A phenylalanine on a loop of the target, a putative glucan synthesis protein from Acetivibrio clariflavus, offers its ring to a helical minibinder. Around it lie a proline, a tyrosine and several acidic side chains.

Target sequence: MEDRLSKISQLEKKYEFVLPLDYKEFISNHNGEDLERDTFYFRNSWGEEEDSVVHYFFLIDSENDYDDFESEYEFWVVDERLPKDVIPIARDPFGNLICISVSEDSYGKVLFWDHEKDDDECFSIIADSFTEFYNMLE

Starting binder: MTREEYRRALREIYLRLRPEMEEVVRGGLDPRAYRSFQFQAIARRFREDYPDLPSRSRKEEFEVASEVMEEEAR

Predicted structure:
Amino acid sequence: MEDRLSKISQLEKKYEFVLPLDYKEFISNHNGEDLERDTFYFRNSWGEEEDSVVHYFFLIDSENDYDDFESEYEFWVVDERLPKDVIPIARDPFGNLICISVSEDSYGKVLFWDHEKDDDECFSIIADSFTEFYNMLE
Amino acid sequence: MTREEYRRALREIYLRLRPEMEEVVRGGLDPRAYRSFQFQAIARRFREDYPDLPSRSRKEEFEVASEVMEEEAR
Repeated sequence: MEDRLSKISQLEKKYEFVLPLDYKEFISNHNGEDLERDTFYFRNSWGEEEDSVVHYFFLIDSENDYDDFESEYEFWVVDERLPKDVIPIARDPFGNLICISVSEDSYGKVLFWDHEKDDDECFSIIADSFTEFYNMLE
Repeated sequence: MTREEYRRALREIYLRLRPEMEEVVRGGLDPRAYRSFQFQAIARRFREDYPDLPSRSRKEEFEVASEVMEEEAR
């Protein structure tokens, strides 16, 4: 069985991004288990409180296309549906995404992407790091 | 709209959409992908049917829709 950390490194080289270490530690050990705590809350880009639920995280080298990290990255980022420096890591049940920023200005921040909003309102900050995001889940 | 009124509305929507959704899945879509498709279809239709209502918490949407779909699968 190939090491997931090695697969992550291959993806980082192939697509020229660097994922935060705390996220890599998490996802390299995640096997698609159901979450006991899955709900998160954030203030959206126009100042209102919102919530959502983590449906599932995208897995490294998954057997299925629907939850495979690289397949989702190709669909969203390579196909230019999202900016290059916004990496999808999970989805909610309603077609929205949880992402990590790899932009220099906001490196490691966890973002919510709302598929029903346009450019001015589609991204909101959930947390300053993956660890903070994971620990806020209720 | 109360949670119970919401639940009744979602049940009506789910039952109305179920034949169409089942036709879409006939080609062997993975169960988790199909579940996400169902949640999105129900949520979209609810907003079309009730365009003047404010947005409901996604946690509540997920809970009620899940309960409705589980009940109707029995």

That phenylalanine is the target's Phe94, and the binder's second and third helices meet over it. All structures here are computed, and the effect of each substitution is inferred from how a model rates the interface, not measured. Every variant changes the binder and is compared with the working design, the best so far.

## Variant 1: S57L

Ser57, in the loop before the third helix, hydrogen-bonds to the target's Asp51. S57L is predicted to bind far worse, and the model cannot place the binder reliably. Leucine cannot make that side-chain bond and may be too bulky here.

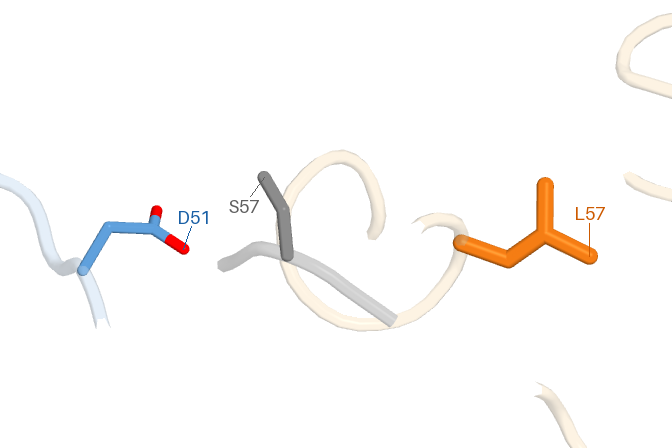
S57L overlaid on the earlier pose near Asp51, with the old side chain gray, the new one orange and target residues blue. The close-ups each come from a single predicted structure, whose polar contacts are dashed; only those that persist from model to model count as bonds in the text.

## Variant 2: R58D

Arg58, on the third helix, forms salt bridges with the target's Glu50 and Asp114, hydrogen-bonds with Asp51, and lies against Ser52, Phe94 and Phe112. R58D is much less likely to bind, by the model. No dependable pose emerges, plausibly because a negative charge now faces acidic partners.

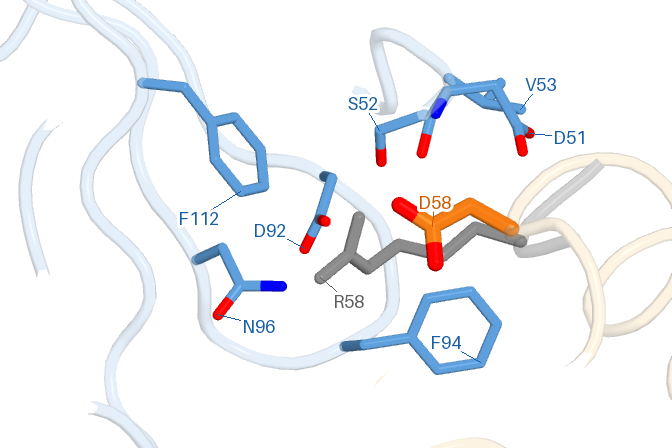
R58D overlaid on the earlier pose, with the target's Asp51, Phe94 and Phe112.

## Variant 3: S36L

Ser36, on the second helix, only grazes the target's His55 and Pro93. S36L is predicted to weaken binding. Leucine rests against both, while the binder's Gln40 loses contact with target Gly95. Filling this space with hydrocarbon is apparently not enough.

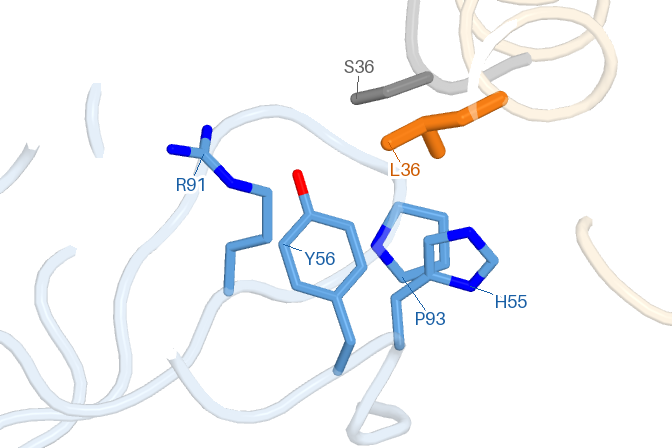
S36L beside the target's His55, Arg91 and Pro93.

## Variant 4: F39S

Phe39, also on the second helix, covers the target's Pro93 and Phe94. With F39S, predicted binding is far worse. Serine reaches only Pro93, and the binder's Arg32 loses its hydrogen bond to target Tyr66. This nonpolar patch probably needs a broad side chain over it.

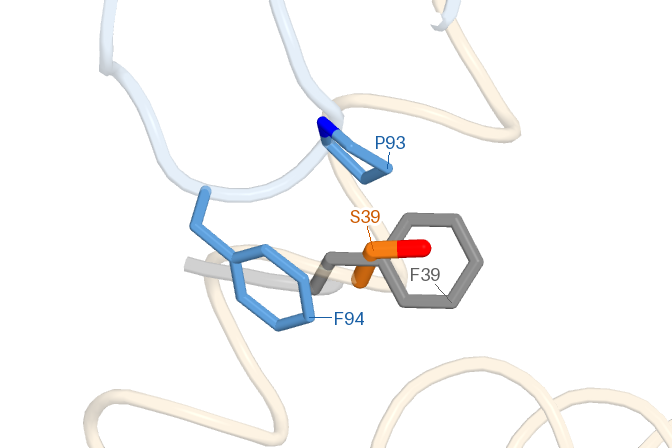
F39S with the target's Pro93 and Phe94.

## Variant 5: R58M

R58M replaces the arginine that bridges the target's Glu50 and Asp114. The model finds this variant far less likely to bind and settles on no trustworthy pose. Methionine is long and flexible but uncharged, suggesting that reach alone cannot replace arginine.

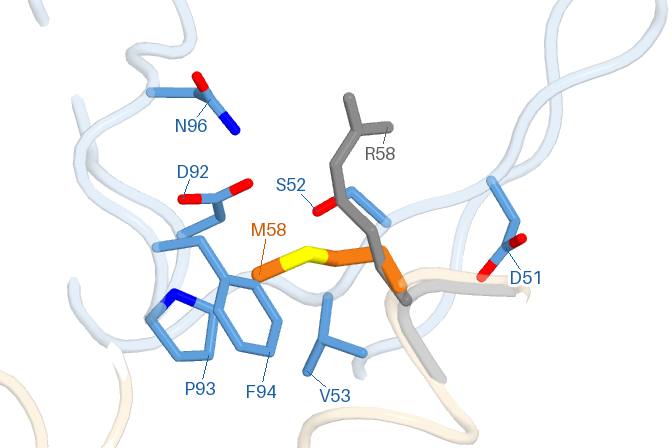
R58M overlaid on the earlier pose, near the target's Asp51, Ser52 and Phe94.

## Variant 6: D30L

Asp30, in the loop before the second helix, touches and hydrogen-bonds to the target's Tyr66. D30L leaves predicted binding about the same and is not kept. Leucine contacts Asn64 and Tyr66, while the binder's Arg32 leaves Tyr66 and bonds to the backbone of target Gly32. Gains and losses may cancel.

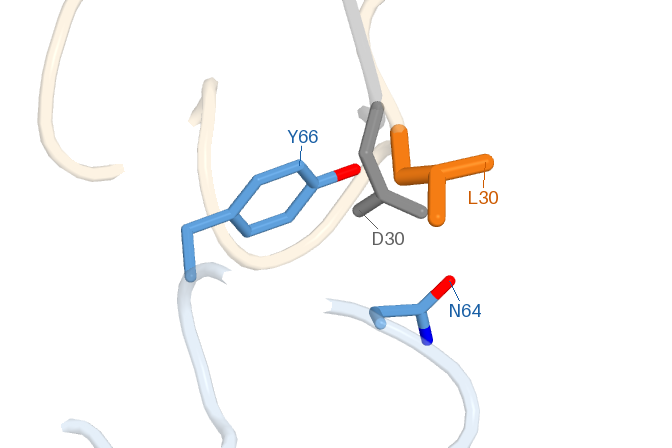
D30L beside the target's Asn64 and Tyr66.

## Variant 7: K59E

Lys59, on the third helix, leans on the target's Thr39 and bonds through its backbone to Asp51. K59E is predicted to weaken binding greatly. The binder's placement becomes uncertain, perhaps because glutamate is repelled by the target's nearby Asp38 and Asp51.

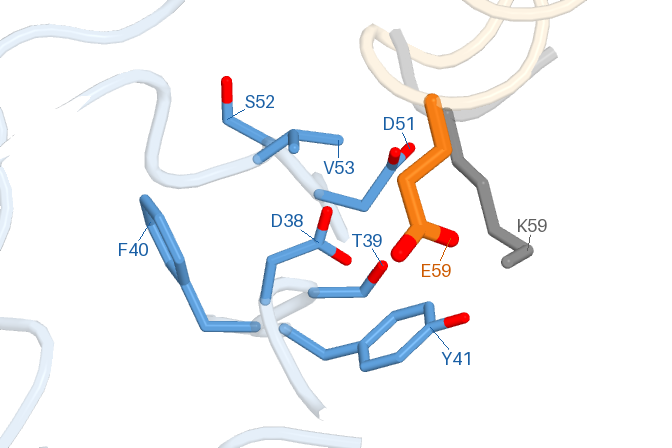
K59E overlaid on the earlier pose, with the target's Asp38, Thr39 and Asp51.

## Variant 8: R58I

R58I puts a branched hydrocarbon where arginine touches the target's Phe94 and Phe112 and pairs with its acids. Predicted binding is much worse, again without a reliable pose. Isoleucine might suit the rings, but offers the acids nothing.

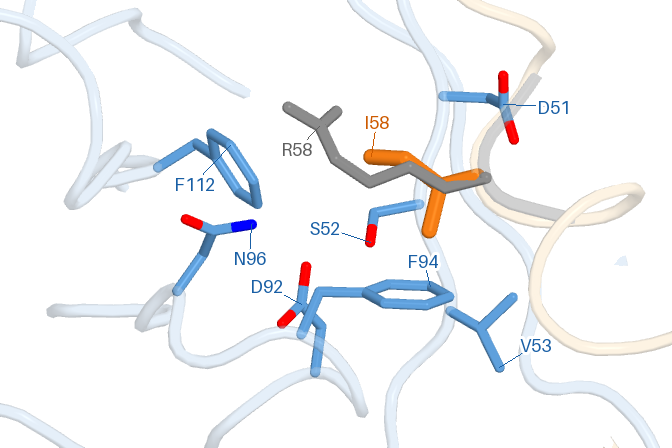
R58I overlaid on the earlier pose, near the target's Ser52, Phe94 and Phe112.

## Variant 9: S36E

S36E lengthens the serine that scarcely reaches the target's His55 and Pro93. It is predicted to bind better and becomes the working design. Glutamate forms a salt bridge with target Arg91, hydrogen-bonds to His55 and Tyr66, and lies against Pro93. The binder's Asp30 and Arg32 give up their bonds to Tyr66, and Gln40 leaves Gly95. Matching a positive spot on this acidic target probably outweighs those losses.

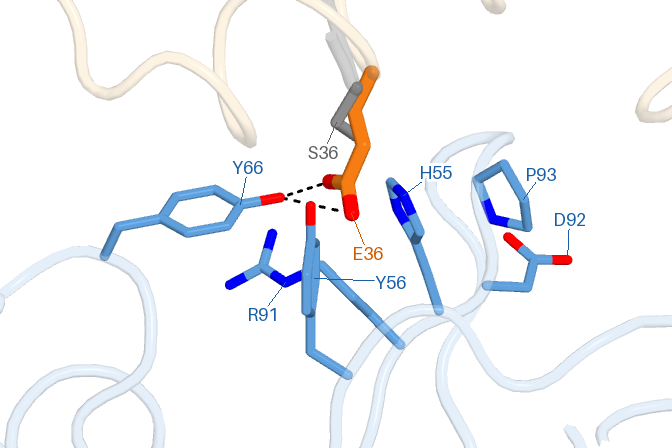
S36E among the target's His55, Tyr66, Arg91 and Pro93.

## Variant 10: R32N

Arg32, on the second helix, now lies against the target's Tyr56 and Tyr66 and forms a salt bridge with Asp67. R32N is less likely to bind, by the model. Asparagine hydrogen-bonds to Tyr66 but loses Tyr56 and Asp67, and the binder's Glu36 switches its bond from Tyr66 to Tyr56. Arginine's charge and length both seem useful.

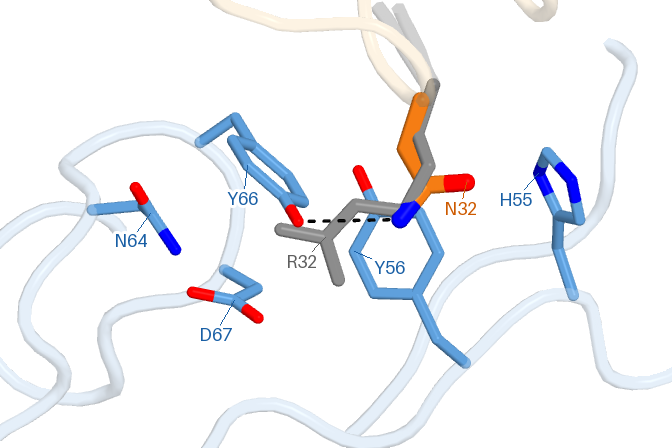
R32N with the target's Tyr56, Tyr66 and Asp67.

## Variant 11: S57K

S57K places a positive charge where serine hydrogen-bonds to the target's Asp51. The prediction is for far worse binding. Lysine touches Asp51 without forming a salt bridge, and the binder's contacts around target Tyr66 rearrange. As with leucine, a larger residue may fit this loop poorly.

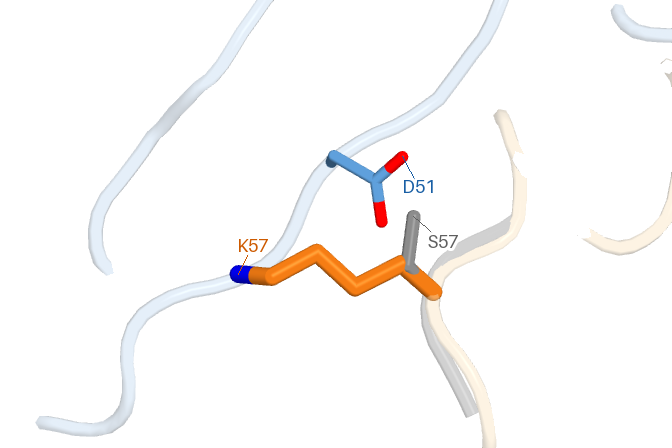
S57K beside the target's Asp51.

## Variant 12: F39Y

F39Y adds a hydroxyl to the ring covering the target's Pro93 and Phe94. It is predicted to strengthen binding and joins S36E in the working design. Tyrosine keeps the same partners and makes no new hydrogen bond to the target, so the contacts do not explain the gain.

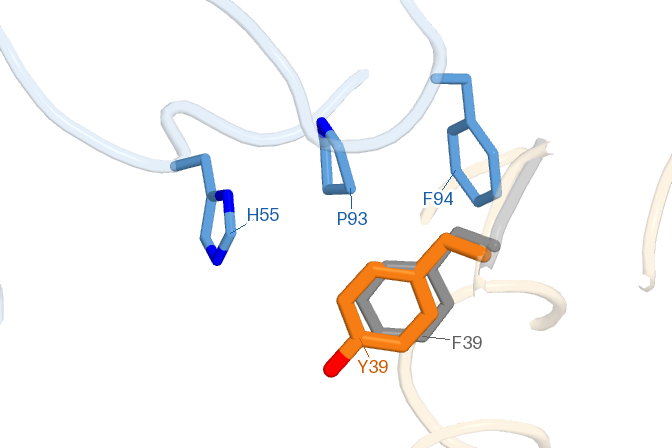
F39Y near the target's His55, Pro93 and Phe94.

## Variant 13: R58N

R58N offers a short amide in place of the arginine paired with the target's Glu50 and Asp114. By the model, it is much less likely to bind. Asparagine keeps the backbone bond to Asp51, touches Phe94 and hydrogen-bonds to Ser52, but the salt bridges and the Phe112 contact vanish. Neutral hydrogen bonding seems a poor substitute.

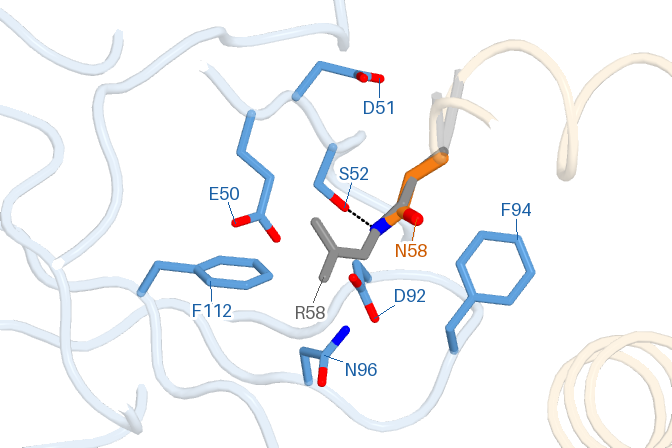
R58N with the target's Glu50, Asp51, Ser52 and Phe94.

## Variant 14: D30P

Asp30 now simply rests on the target's Tyr66. D30P is predicted to bind worse. Proline keeps that contact, but the binder's Glu36 loses its bond to Tyr66 and its contact with Pro93. Since leucine was tolerated, proline's rigid backbone may be the problem.

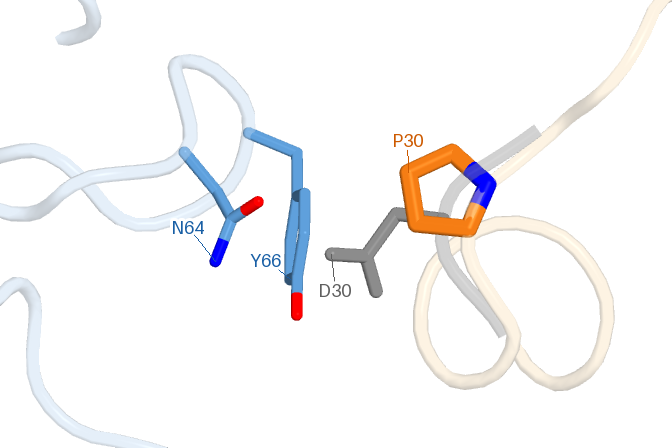
D30P near the target's Asn64 and Tyr66.

## Variant 15: K59R

Lys59 now hydrogen-bonds to the target's Thr39, besides its backbone bond to Asp51. K59R is about as likely to bind, by the model, and lysine stays. Arginine still touches Thr39, without the hydrogen bond, and keeps the link to Asp51. Either positive residue appears to suit these acidic surroundings.

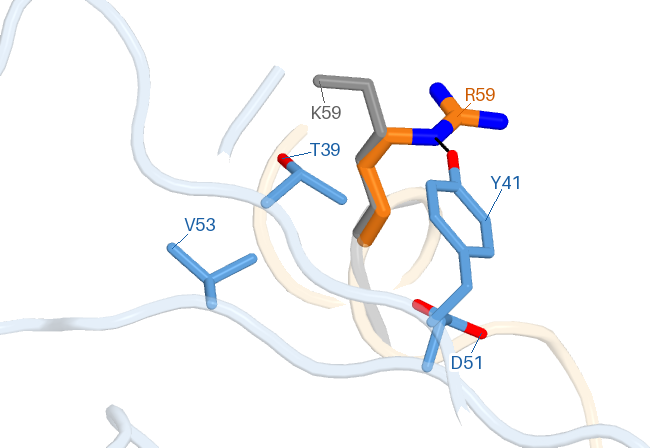
K59R with the target's Thr39, Tyr41 and Asp51.

## Variant 16: R58Y

R58Y brings a ring to where arginine meets the target's Phe94, Phe112 and neighboring acids. Binding is predicted to weaken sharply. The binder adopts a different pose, with tyrosine against target Trp76, Trp113 and His115. Arginine's charged tip probably helps fix the original orientation.

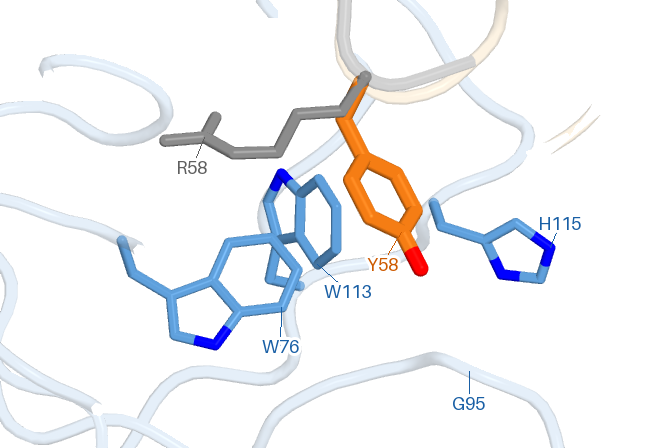
R58Y near the target's Trp76, Trp113 and His115, with the old binder overlaid on the new pose.

## Variant 17: R47Y

Arg47, on the second helix, forms a salt bridge with the target's Glu116. R47Y is predicted to bind much worse. Tyrosine finds no lasting partner, and the binder's Glu36 sits less closely against target Arg91. The lost bridge likely helped secure this edge of the interface.

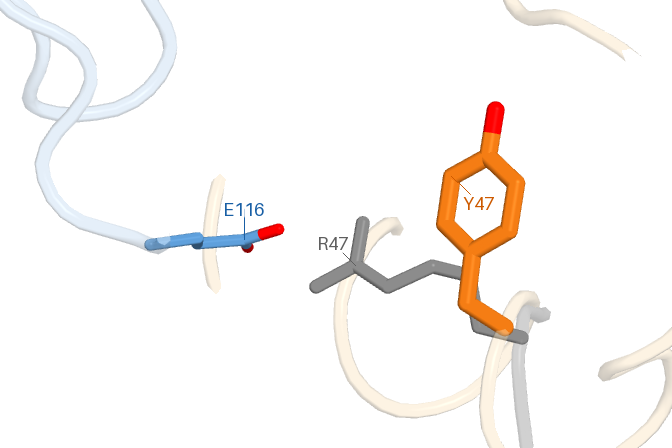
R47Y and the target's Glu116.

## Variant 18: E36Y

Glu36 pairs with the target's Arg91 and hydrogen-bonds to His55 and Tyr66. E36Y makes binding far less likely, by the model. Tyrosine hydrogen-bonds to Arg91 and touches His55 and Pro93, but the salt bridge and the bonds to His55 and Tyr66 are gone. The binder's Tyr39 also moves from Phe94 toward His55, suggesting that the new ring crowds it.

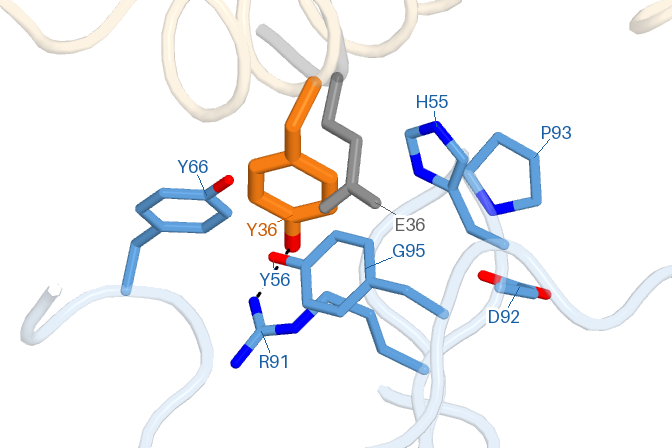
E36Y among the target's His55, Tyr66, Arg91 and Pro93.

## Variant 19: S57E

Ser57 now makes only glancing contact with the target's Asp51. S57E is predicted to weaken binding severely. Glutamate presses its negative charge close to Asp51. Repulsion may contribute, but leucine and lysine also fared badly, so size or loop shape is the likelier common cause.

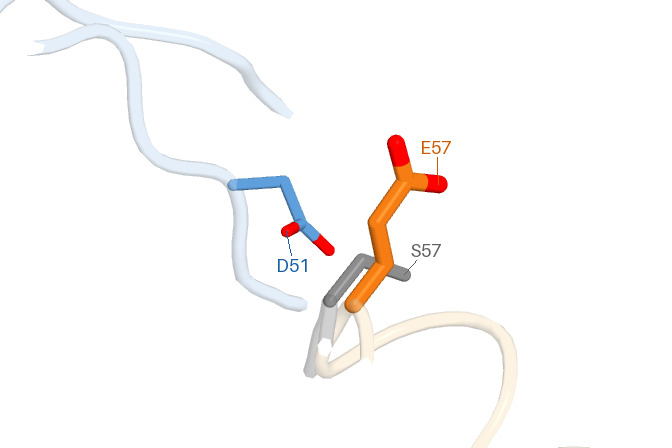
S57E beside the target's Asp51.

## What the target wants

The best design carries S36E and F39Y. It is predicted to bind better than the start, with a confidently modelled interface.

Final binder: MTREEYRRALREIYLRLRPEMEEVVRGGLDPRAYREFQYQAIARRFREDYPDLPSRSRKEEFEVASEVMEEEAR

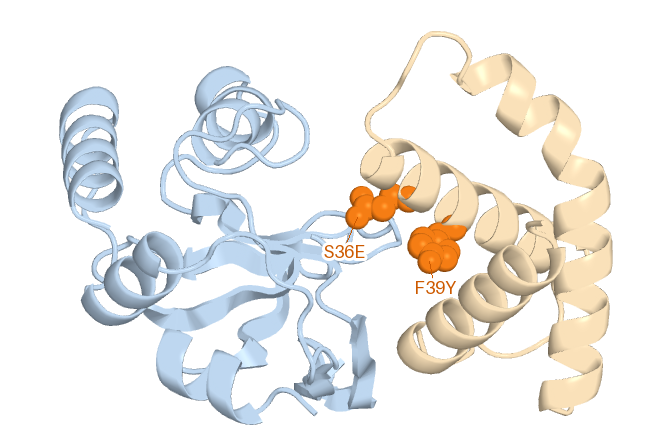
The final complex, with the target pale blue, the binder pale orange and the changed side chains as orange spheres.

The predictions favor a nonpolar center ringed by matched charges. At the center, the target's Pro93 and Phe94 suit an aromatic residue at binder position 39, preferably tyrosine. The binder's Gln40, Ala43, Glu61 and Phe62 also surround Phe94, though none was varied.

Toward the target's acids, the model prefers positive binder residues: Arg58 for Glu50 and Asp114, Arg47 for Glu116, Arg32 for Asp67, and lysine or arginine at 59. Every replacement tried for Arg58 is heavily penalized. Binder position 36 reverses the pattern, favoring glutamate opposite the target's Arg91 and His55.

The predictions argue against removing those arginines, against acids at binder positions 58 and 59, and against leucine or tyrosine at 36. In the binder's loops, position 30 tolerates leucine but not proline, and position 57 is best left as a small serine.